The target was a Veg family protein from Bacillota.

Target sequence: MGKSNITDIRQHLEGHVGNKVQISANKGRKRIVLQEGVLESTYPCVFMVRVKEDRGSYEHQVTYMYSDVLTEDVVIEFV

Starting antibody Fv, with VH and VL each numbered sequentially: VH: EVQLVQSGAEVKKPGESLKISCKGSGYRFTFHRIHWVRQAPGQRLEWMGSIYPLTGRPAYNQKFKDRFVFSLDTSVSTAYLQISSLKAEDTAVYYCARTDMASLAYWGQGTTVTVSS VL: DIQMTQSPSSVSASVGDRVTITCSASQGDDGILNWYQQKPGKAPKLLIYHASTLQSGVPSRFSGSGSGTDFTLTISSLQPEDFATYYCQYYASLTATFGGGTKLEIK

Predicted complex (target, then binder):
């Protein structure tokens, strides 16, 4: 049952590749990590966001699992 | 352009039920968490809980896990707060609000609920 | 459970005054602190998010600072429209905890 819900999340995201996203990720009991970037790619179990840091002088990819979106350890929002 | 429009004021008797709606427009409803916030007359803002339309999962403040139910109808971009077995202390203004990067950037206009005998 | 202690609970000030409002979180987490203004009969309005970032359309006389457990909202020169109640709000683990509020009144 969780696998079909993961497929639904992936399908929602596939239509938004290239869009600006905001990610709130729970990195344990006491902390939220905020990321802003572009949804770059979707894969069967993960998606990747390209994040710019240092006022755009440095870019890197961050990988997120659809299962973490399903459990809401990762919350994704579009700008 | 982002708007949250709530249903109108309600006057109820103890023991009755009600359902408040919060319709979102101007954004991708599925991807933004909706929070419910209560404010009794003259009192502070009180967080009741939230629901994430993408997963359909509610998260309740422990204080509000009884008699209060969050639900959604994503086909009409609407969140609902249902309150059963109303009590006088449920008299309050109820707000919905949408998150934006872990802040409540957009608020509904509020729904005033009065519970009196 | 994070508890937010907001002080003062009320403040009386004159137009042109500088006003400082503080919030303290009970734990030193990496949560997100936001500030809201609420006028009677109206929904709260986001003023400052992520401790120090000014929301669009909010006058520059509002500023926020702080990190960790201690946060401050400053209004540098009060205007007549600033008399309202102010709330801090701490966001962590998908929960939103409001401070007790600070009522800013005309002196």
């Amino acid at each position: 049952m969780g696998k079909s819900n993961i497929t639904d999340i992936r399908q929602h995201l596939e239509g938004h590749v290239g869009n600006k996203v905001q990610i709130s990720a729970n990195k344990g009991r006491k902390r939220i990590v905020l990321q802003e970037g572009v949804l770059e790619s979707t894969y069967p179990c993960v998606f990747m966001v390209r994040v710019k840091e240092d006022r755009g002088s440095y870019e890197h990819q961050v990988t997120y699992m659809y299962s973490d979106v399903l459990t809401e350890d990762v919350v994704i929002e579009f700008v | 352009e982002v708007q949250l429009v709530q249903s109108g004021a309600e006057v109820k008797k103890p023991g009755e039920s009600l359902k408040i709606s919060c319709k979102g427009s101007g954004y991708r409803f599925t991807f933004h968490r909706i929070h419910w916030v209560r404010q009794a007359p003259g009192q502070r803002l009180e967080w009741m809980g939230s629901i994430y339309p993408l997963t359909g999962r509610p998260a309740y403040n422990q204080k509000f896990k009884d008699r209060f139910v969050f639900s959604l109808d994503t086909s009409v971009s609407t969140a609902y707060l249902q309150i059963s077995s109303l009590k006088a202390e449920d008299t309050a203004v109820y707000y919905c609000a949408r998150t934006d990067m872990a802040s409540l950037a957009y608020w509904g206009q509020g729904t005033t609920v009065t519970v009196s005998s | 459970d994070i508890q937010m202690t907001q002080s003062p609970s009320s403040v009386s000030a004159s137009v042109g005054d500088r006003v400082t409002i503080t919030c303290s979180a009970s734990q030193g987490d990496d949560g997100i602190l936001n500030w809201y203004q609420q006028k009677p009969g109206k929904a709260p309005k986001l003023l400052i998010y992520h401790a120090s970032t000014l929301q669009s359309g909010v006058p520059s006389r509002f500023s926020g600072s702080g990190s960790g457990t201690d946060f401050t909202l400053t209004i540098s020169s009060l205007q007549p429209e600033d008399f309202a109640t102010y709330y801090c709000q701490y966001y962590a683990s998908l929960t939103a905890t409001f401070g007790g509020g600070t009522k800013l009144e005309i002196k």

All structures and binding effects reported here came from computational prediction, not from experiment.

## Candidate 1

The starting design, as the first template, received four edits: VH tyrosine 52 to alanine, and VL isoleucine 32 to tyrosine, tyrosine 91 to phenylalanine and alanine 92 to valine. VH Tyr52, in CDR-H2, had rested against target Glu72 and Val75 and hydrogen-bonded to the Ile76 backbone. VL Ile32 had contacted target Leu34, while VL Tyr91 and, marginally, Ala92 had met target Ile32.

With these edits, the predicted verdict was severe impairment. No reliable binding mode emerged, and no single edit could be blamed.

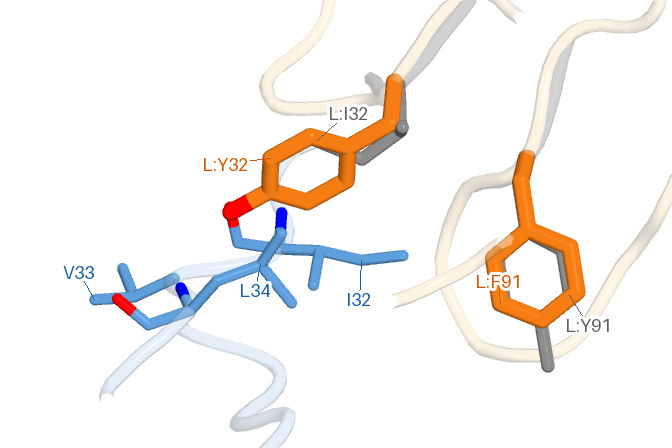
VL isoleucine 32 to tyrosine and tyrosine 91 to phenylalanine, overlaid on the template pose near target Ile32, Val33 and Leu34 (old side chains gray, new orange, target blue). Only one of the repeated predictions is pictured each time, with dashes for its possible hydrogen bonds; the description keeps to bonds found in a majority of the models.

## Candidate 2

The edits were VH phenylalanine 31 to leucine and VL serine 93 to asparagine. Phe31, in CDR-H1, had lain against target His12, Leu13, His16 and Phe78; Ser93, in CDR-L3, had only grazed target Asn26, Arg29 and Ile32.

Predicted binding was impaired, and the complex could not be modelled with confidence. Leucine may have covered that aromatic-rich patch less well, although its effect was not isolated.

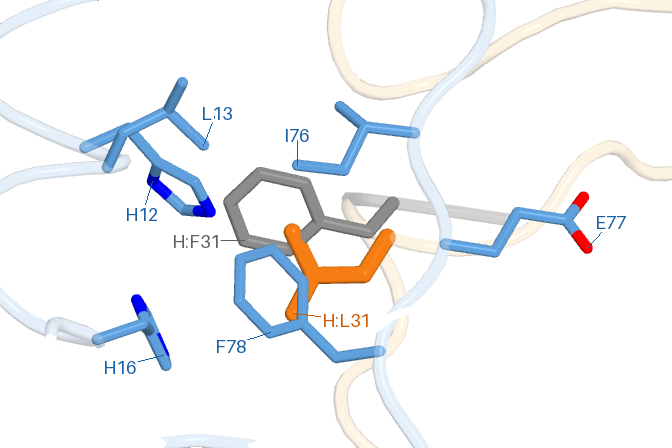
VH phenylalanine 31 to leucine, with target His12, Leu13, His16 and Phe78.

## Candidate 3

VH arginine 57 was changed to lysine and VH methionine 101 to phenylalanine. Arg57 had leaned on target Glu72. Met101, in CDR-H3, had contacted target Gln22 and Leu34, with a hydrogen bond from its backbone to Glu77.

This variant looked like a better binder in the prediction and became the template. Phe101 kept the methionine's contacts and reached target Gln35 and Glu36. Lys57 stayed against Glu72 and bonded to the target Leu70 backbone, while the VH Leu54 backbone gained a bond to target Ser4. Broader coverage of the target's strands by a rigid ring was one plausible explanation.

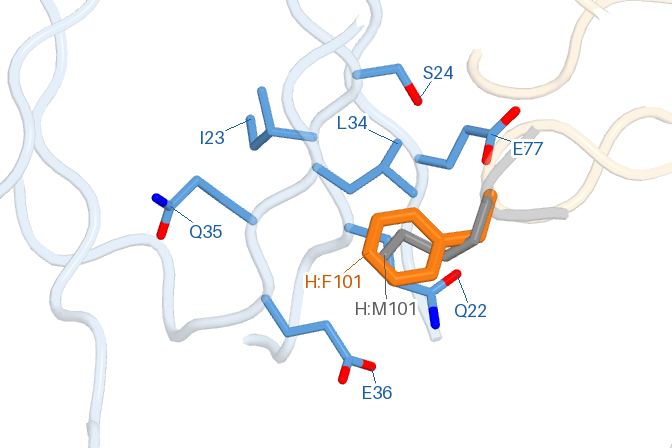
VH methionine 101 to phenylalanine, with target Gln22, Leu34, Gln35, Glu36 and Glu77.

## Candidate 4

The edit was VL histidine 50 to tyrosine, in CDR-L2, where the histidine had packed against target Leu34.

The computed verdict was severe impairment. Tyr50 scarcely reached Leu34, and a new hydrogen bond from VH Thr99 to target Glu77 did not compensate. The larger ring may have fitted poorly, though the contacts hardly explained so large a decline.

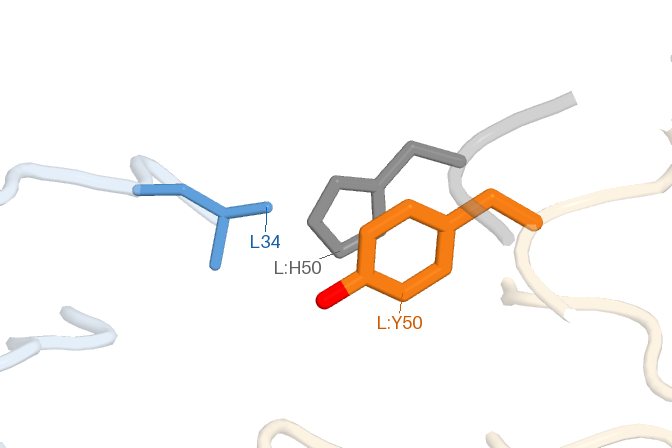
VL histidine 50 to tyrosine, with target Leu34.

## Candidate 5

Four VH edits were combined: threonine 30 to arginine, histidine 32 to lysine, tyrosine 52 to leucine and threonine 55 to histidine. Thr30 had touched target His12, and His32 had contacted Glu77 and bonded to the Phe78 backbone. Tyr52 had engaged target Glu72, Val75 and Ile76, while Thr55 had contacted Leu70 and hydrogen-bonded to Glu72.

Modelled binding was greatly impaired, with no dependable pose. Disturbing CDR-H1 and CDR-H2 together probably removed too much support.

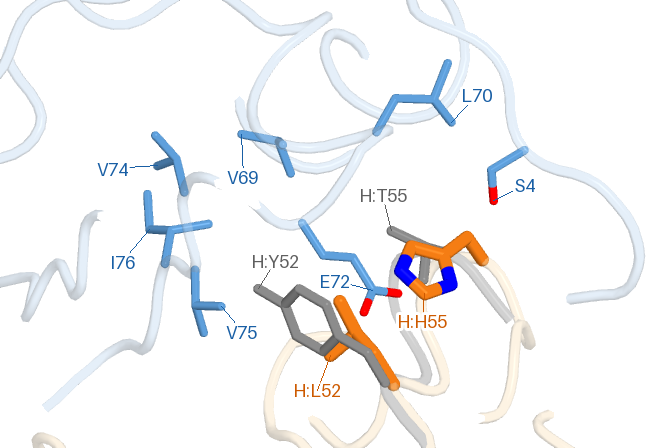
VH threonine 55 to histidine and tyrosine 52 to leucine, overlaid on the template pose near target Leu70, Glu72, Val75 and Ile76.

## Candidate 6

VH leucine 54 was changed to asparagine and VH alanine 102 to threonine. Leu54 had packed against target His12 and Val69, its backbone bonded to Ser4. Ala102 had brushed target Ser24 and Leu34.

The variant looked like a far worse binder computationally, and its placement was uncertain. A polar amide may have suited the partly hydrophobic site of Leu54 poorly, but Thr102 could also have contributed.

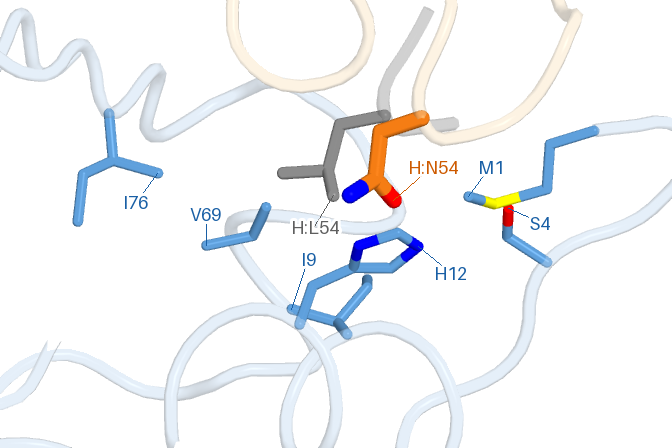
VH leucine 54 to asparagine, overlaid on the template pose near target Ser4, Ile9, His12 and Val69.

## Candidate 7

The edit was VH tyrosine 52 to methionine, replacing the side chain that had contacted target Glu72 and Val75 and bonded to the Ile76 backbone.

The predicted verdict was essentially no change, and the template was retained. Met52 touched only Glu72, VH Thr55 lost its hold on that glutamate, and VL Ile32 separated from target Ile32. The contacts did not explain why these losses were tolerated.

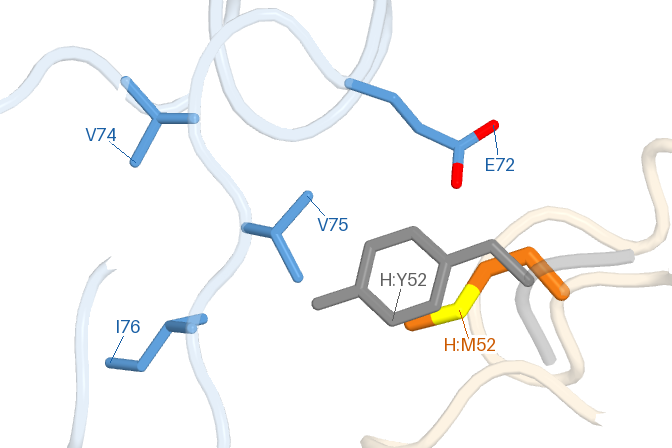
VH tyrosine 52 to methionine, with target Glu72, Val75 and Ile76.

## Candidate 8

The edit was VL serine 93 to arginine. The serine had made only glancing contact with target Asn26 and Ile32.

Predicted binding was improved, and this candidate became the template. Arg93 lay against target Asn26, bonded to the Thr71 and Glu72 backbones and formed a salt bridge with Asp73, although VL Tyr91 loosened from target Ile32. The long, positive side chain probably helped by reaching polar groups inaccessible to serine.

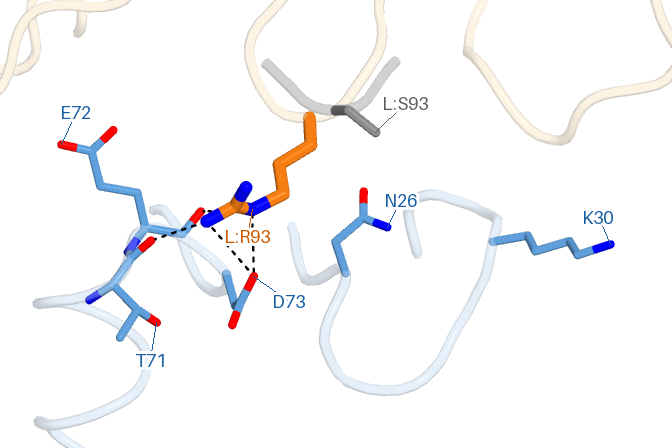
VL serine 93 to arginine, with target Asn26, Thr71, Glu72 and Asp73.

## Candidate 9

The edit was VL tyrosine 91 to asparagine. In this template the tyrosine only skimmed target Ile32.

The variant looked like neither a better nor a worse binder in the model and was not adopted. Asn91 made similarly slight contact, suggesting that the ring had contributed little here.

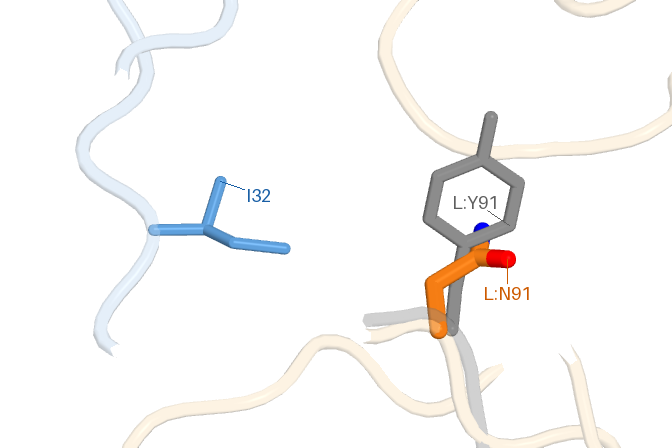
VL tyrosine 91 to asparagine, with target Ile32.

## Candidate 10

The edit was VH tyrosine 52 to phenylalanine. Tyr52 had bonded to the target Ile76 backbone while lying against Glu72 and Val75.

The computed verdict was impairment. Phe52 kept only the Glu72 contact, the pose shifted, and VH Arg28 lost target His16 and Phe78. Methionine had been tolerated without a hydroxyl, so the missing bond was an insufficient explanation; an unanchored rigid ring may have adapted less readily than a flexible chain.

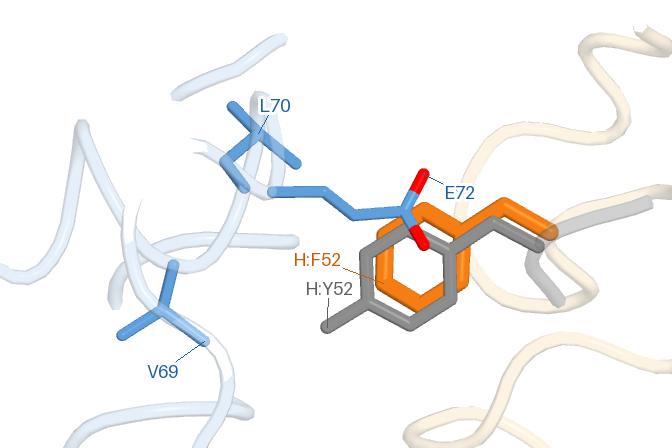
VH tyrosine 52 to phenylalanine, with the template overlaid on the new pose near target Val69, Leu70 and Glu72.

## Candidate 11

The edit was VH tyrosine 52 to histidine, again at the site formed by target Glu72, Val75 and Ile76.

Predicted binding was severely impaired, and no trustworthy complex was obtained. The shorter, polar ring probably offered neither tyrosine's reach to the target backbone nor methionine's pliable hydrophobic surface.

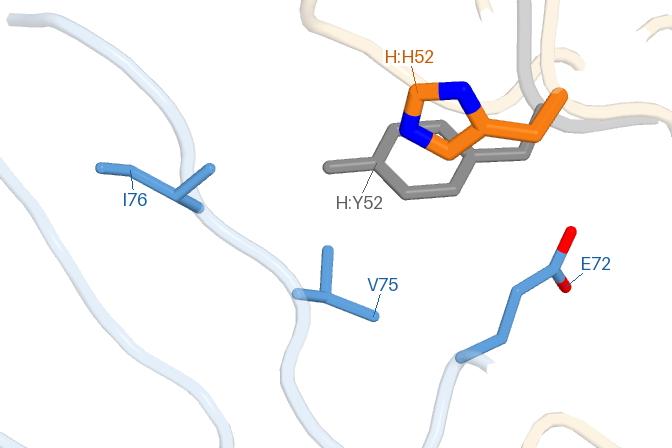
VH tyrosine 52 to histidine, overlaid on the template pose near target Glu72, Val75 and Ile76.

## Candidate 12

The edit was VL leucine 94 to asparagine, in CDR-L3. The leucine had been in marginal contact with target Glu72.

This variant looked like a better binder in the prediction and became the template. Asn94 hydrogen-bonded to the Glu72 backbone, and the backbones of VL Asp30 and Arg93 gained bonds to target Asn26. Arg93 relinquished target Thr71 and Asp73, so its salt bridge appeared dispensable. An amide probably suited this polar loop better than a hydrocarbon side chain.

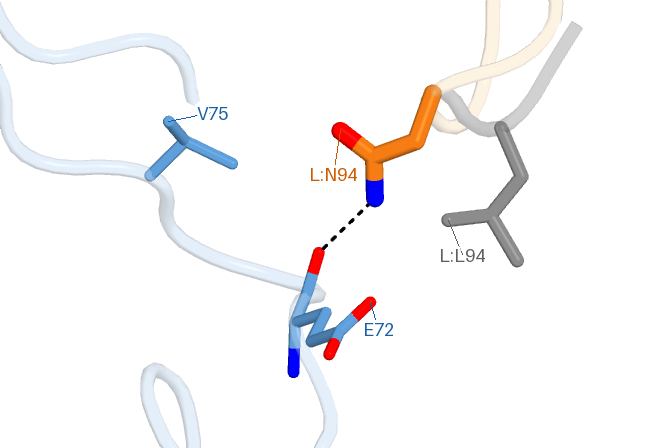
VL leucine 94 to asparagine, with target Glu72 and Val75.

## Candidate 13

The edits were VH tyrosine 52 to lysine, threonine 99 to histidine and alanine 102 to methionine, with VL arginine 93 to asparagine. Tyr52 had engaged target Glu72, Val75 and Ile76. Thr99 had grazed target Glu77, and Ala102 had grazed Ser24, Ile32 and Leu34. Arg93 had contacted target Asn26, close to the similarly charged Arg29.

The modelled verdict was severe impairment. The antibody adopted a different pose: Lys52 bonded to target Ser24 and paired with Glu77, His99 also met Glu77, Met102 moved to His16 and Phe78, and Asn93 barely reached Lys20 and Val79. These contacts apparently could not replace the original arrangement.

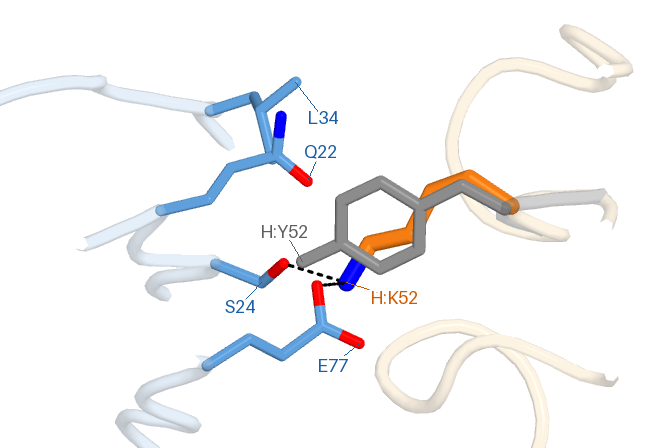
VH tyrosine 52 to lysine, with the template overlaid on the new pose near target Gln22, Ser24, Leu34 and Glu77.

## Candidate 14

The edit was VH lysine 57 to arginine, restoring the starting residue. The lysine had bonded to the target Leu70 backbone.

Predicted binding was preserved, and the template stayed unchanged. Arg57 kept that bond and added a salt bridge with target Glu72, while the VH Thr55 backbone gained a bond to target Ser4. Either basic residue seemed adequate, which indirectly pointed to Phe101 as the source of the gain in candidate 3.

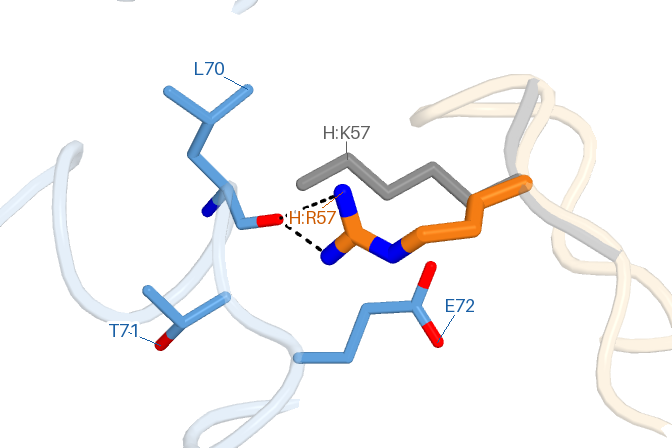
VH lysine 57 to arginine, with target Leu70, Thr71 and Glu72.

## Candidate 15

The edits were VH threonine 55 to valine and lysine 57 to arginine, with VL aspartate 29 to phenylalanine and alanine 92 to leucine. Thr55 had contacted target Ser4, Leu70 and Glu72, and Lys57 the Leu70 backbone. Asp29, in CDR-L1, had formed a salt bridge with target Arg31, and Ala92 had brushed Asn26.

The variant looked like a better binder computationally and was adopted. Val55 kept a backbone bond to target Ser4 and packed against Val69 and Glu72, while Arg57 bonded to Leu70 and paired with Glu72. Phe29 lay on target Lys30, and Leu92 covered Lys30, Arg31 and Ile32. VL Asp30 traded its bond to target Asn26 for a backbone bond with Lys30, and VH Ala102 closed on target Leu34. Since Arg57 alone had been neutral, the gain probably came from added hydrophobic packing, including against the aliphatic stems of lysine and arginine, though no individual edit could be credited.

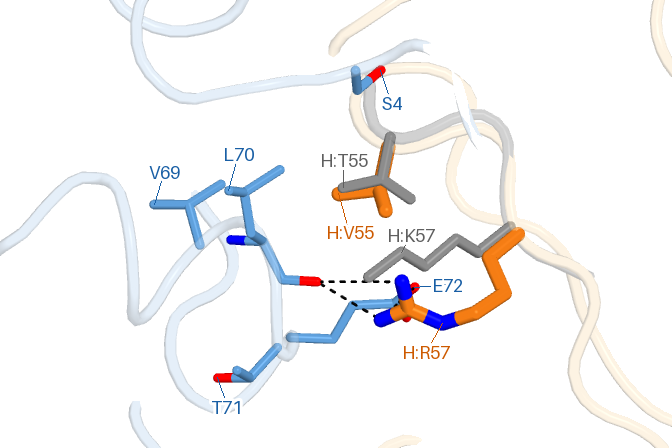
VH threonine 55 to valine and lysine 57 to arginine, with target Ser4, Val69, Leu70 and Glu72.

## Overall best design

Candidate 15 was the best design, with a confidently modelled interface and far better predicted binding than the start. It differed by VH Val55 and Phe101 and VL Phe29, Leu92, Arg93 and Asn94.

Final sequence: VH: EVQLVQSGAEVKKPGESLKISCKGSGYRFTFHRIHWVRQAPGQRLEWMGSIYPLVGRPAYNQKFKDRFVFSLDTSVSTAYLQISSLKAEDTAVYYCARTDFASLAYWGQGTTVTVSS VL: DIQMTQSPSSVSASVGDRVTITCSASQGFDGILNWYQQKPGKAPKLLIYHASTLQSGVPSRFSGSGSGTDFTLTISSLQPEDFATYYCQYYLRNTATFGGGTKLEIK

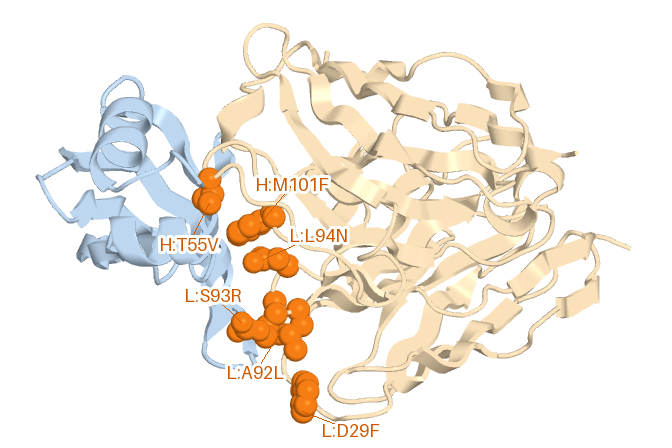
The final complex, with the target pale blue, the antibody pale orange and side chains differing from the start as orange spheres.

## What the predictions favored

On VH, the predictions favored aromatic side chains at 31, against target His12, Leu13, His16 and Phe78, and at 101, across Gln22 and Leu34 to Glu36. The best design kept His32 bonded to the target Phe78 backbone and Tyr52 to that of Ile76; methionine was the only tolerated substitute at 52. Hydrophobic residues at 54 and 55 covered target Val69, while Arg33 and a basic residue at 57 complemented the region around Glu72.

On VL, they favored histidine at 50 against target Leu34, arginine at 93 near Asn26, and asparagine at 94 for the Glu72 backbone. Hydrophobic residues at 29 and 92 suited target Lys30 to Ile32, although they were tested only in combination.

The predictions argued against phenylalanine or histidine at VH 52 and tyrosine at VL 50. Leucine at VH 31 and asparagine at VH 54 were suspect but never isolated. Salt bridges alone were a poor guide, since predicted binding stayed level when one was added and improved when others were lost.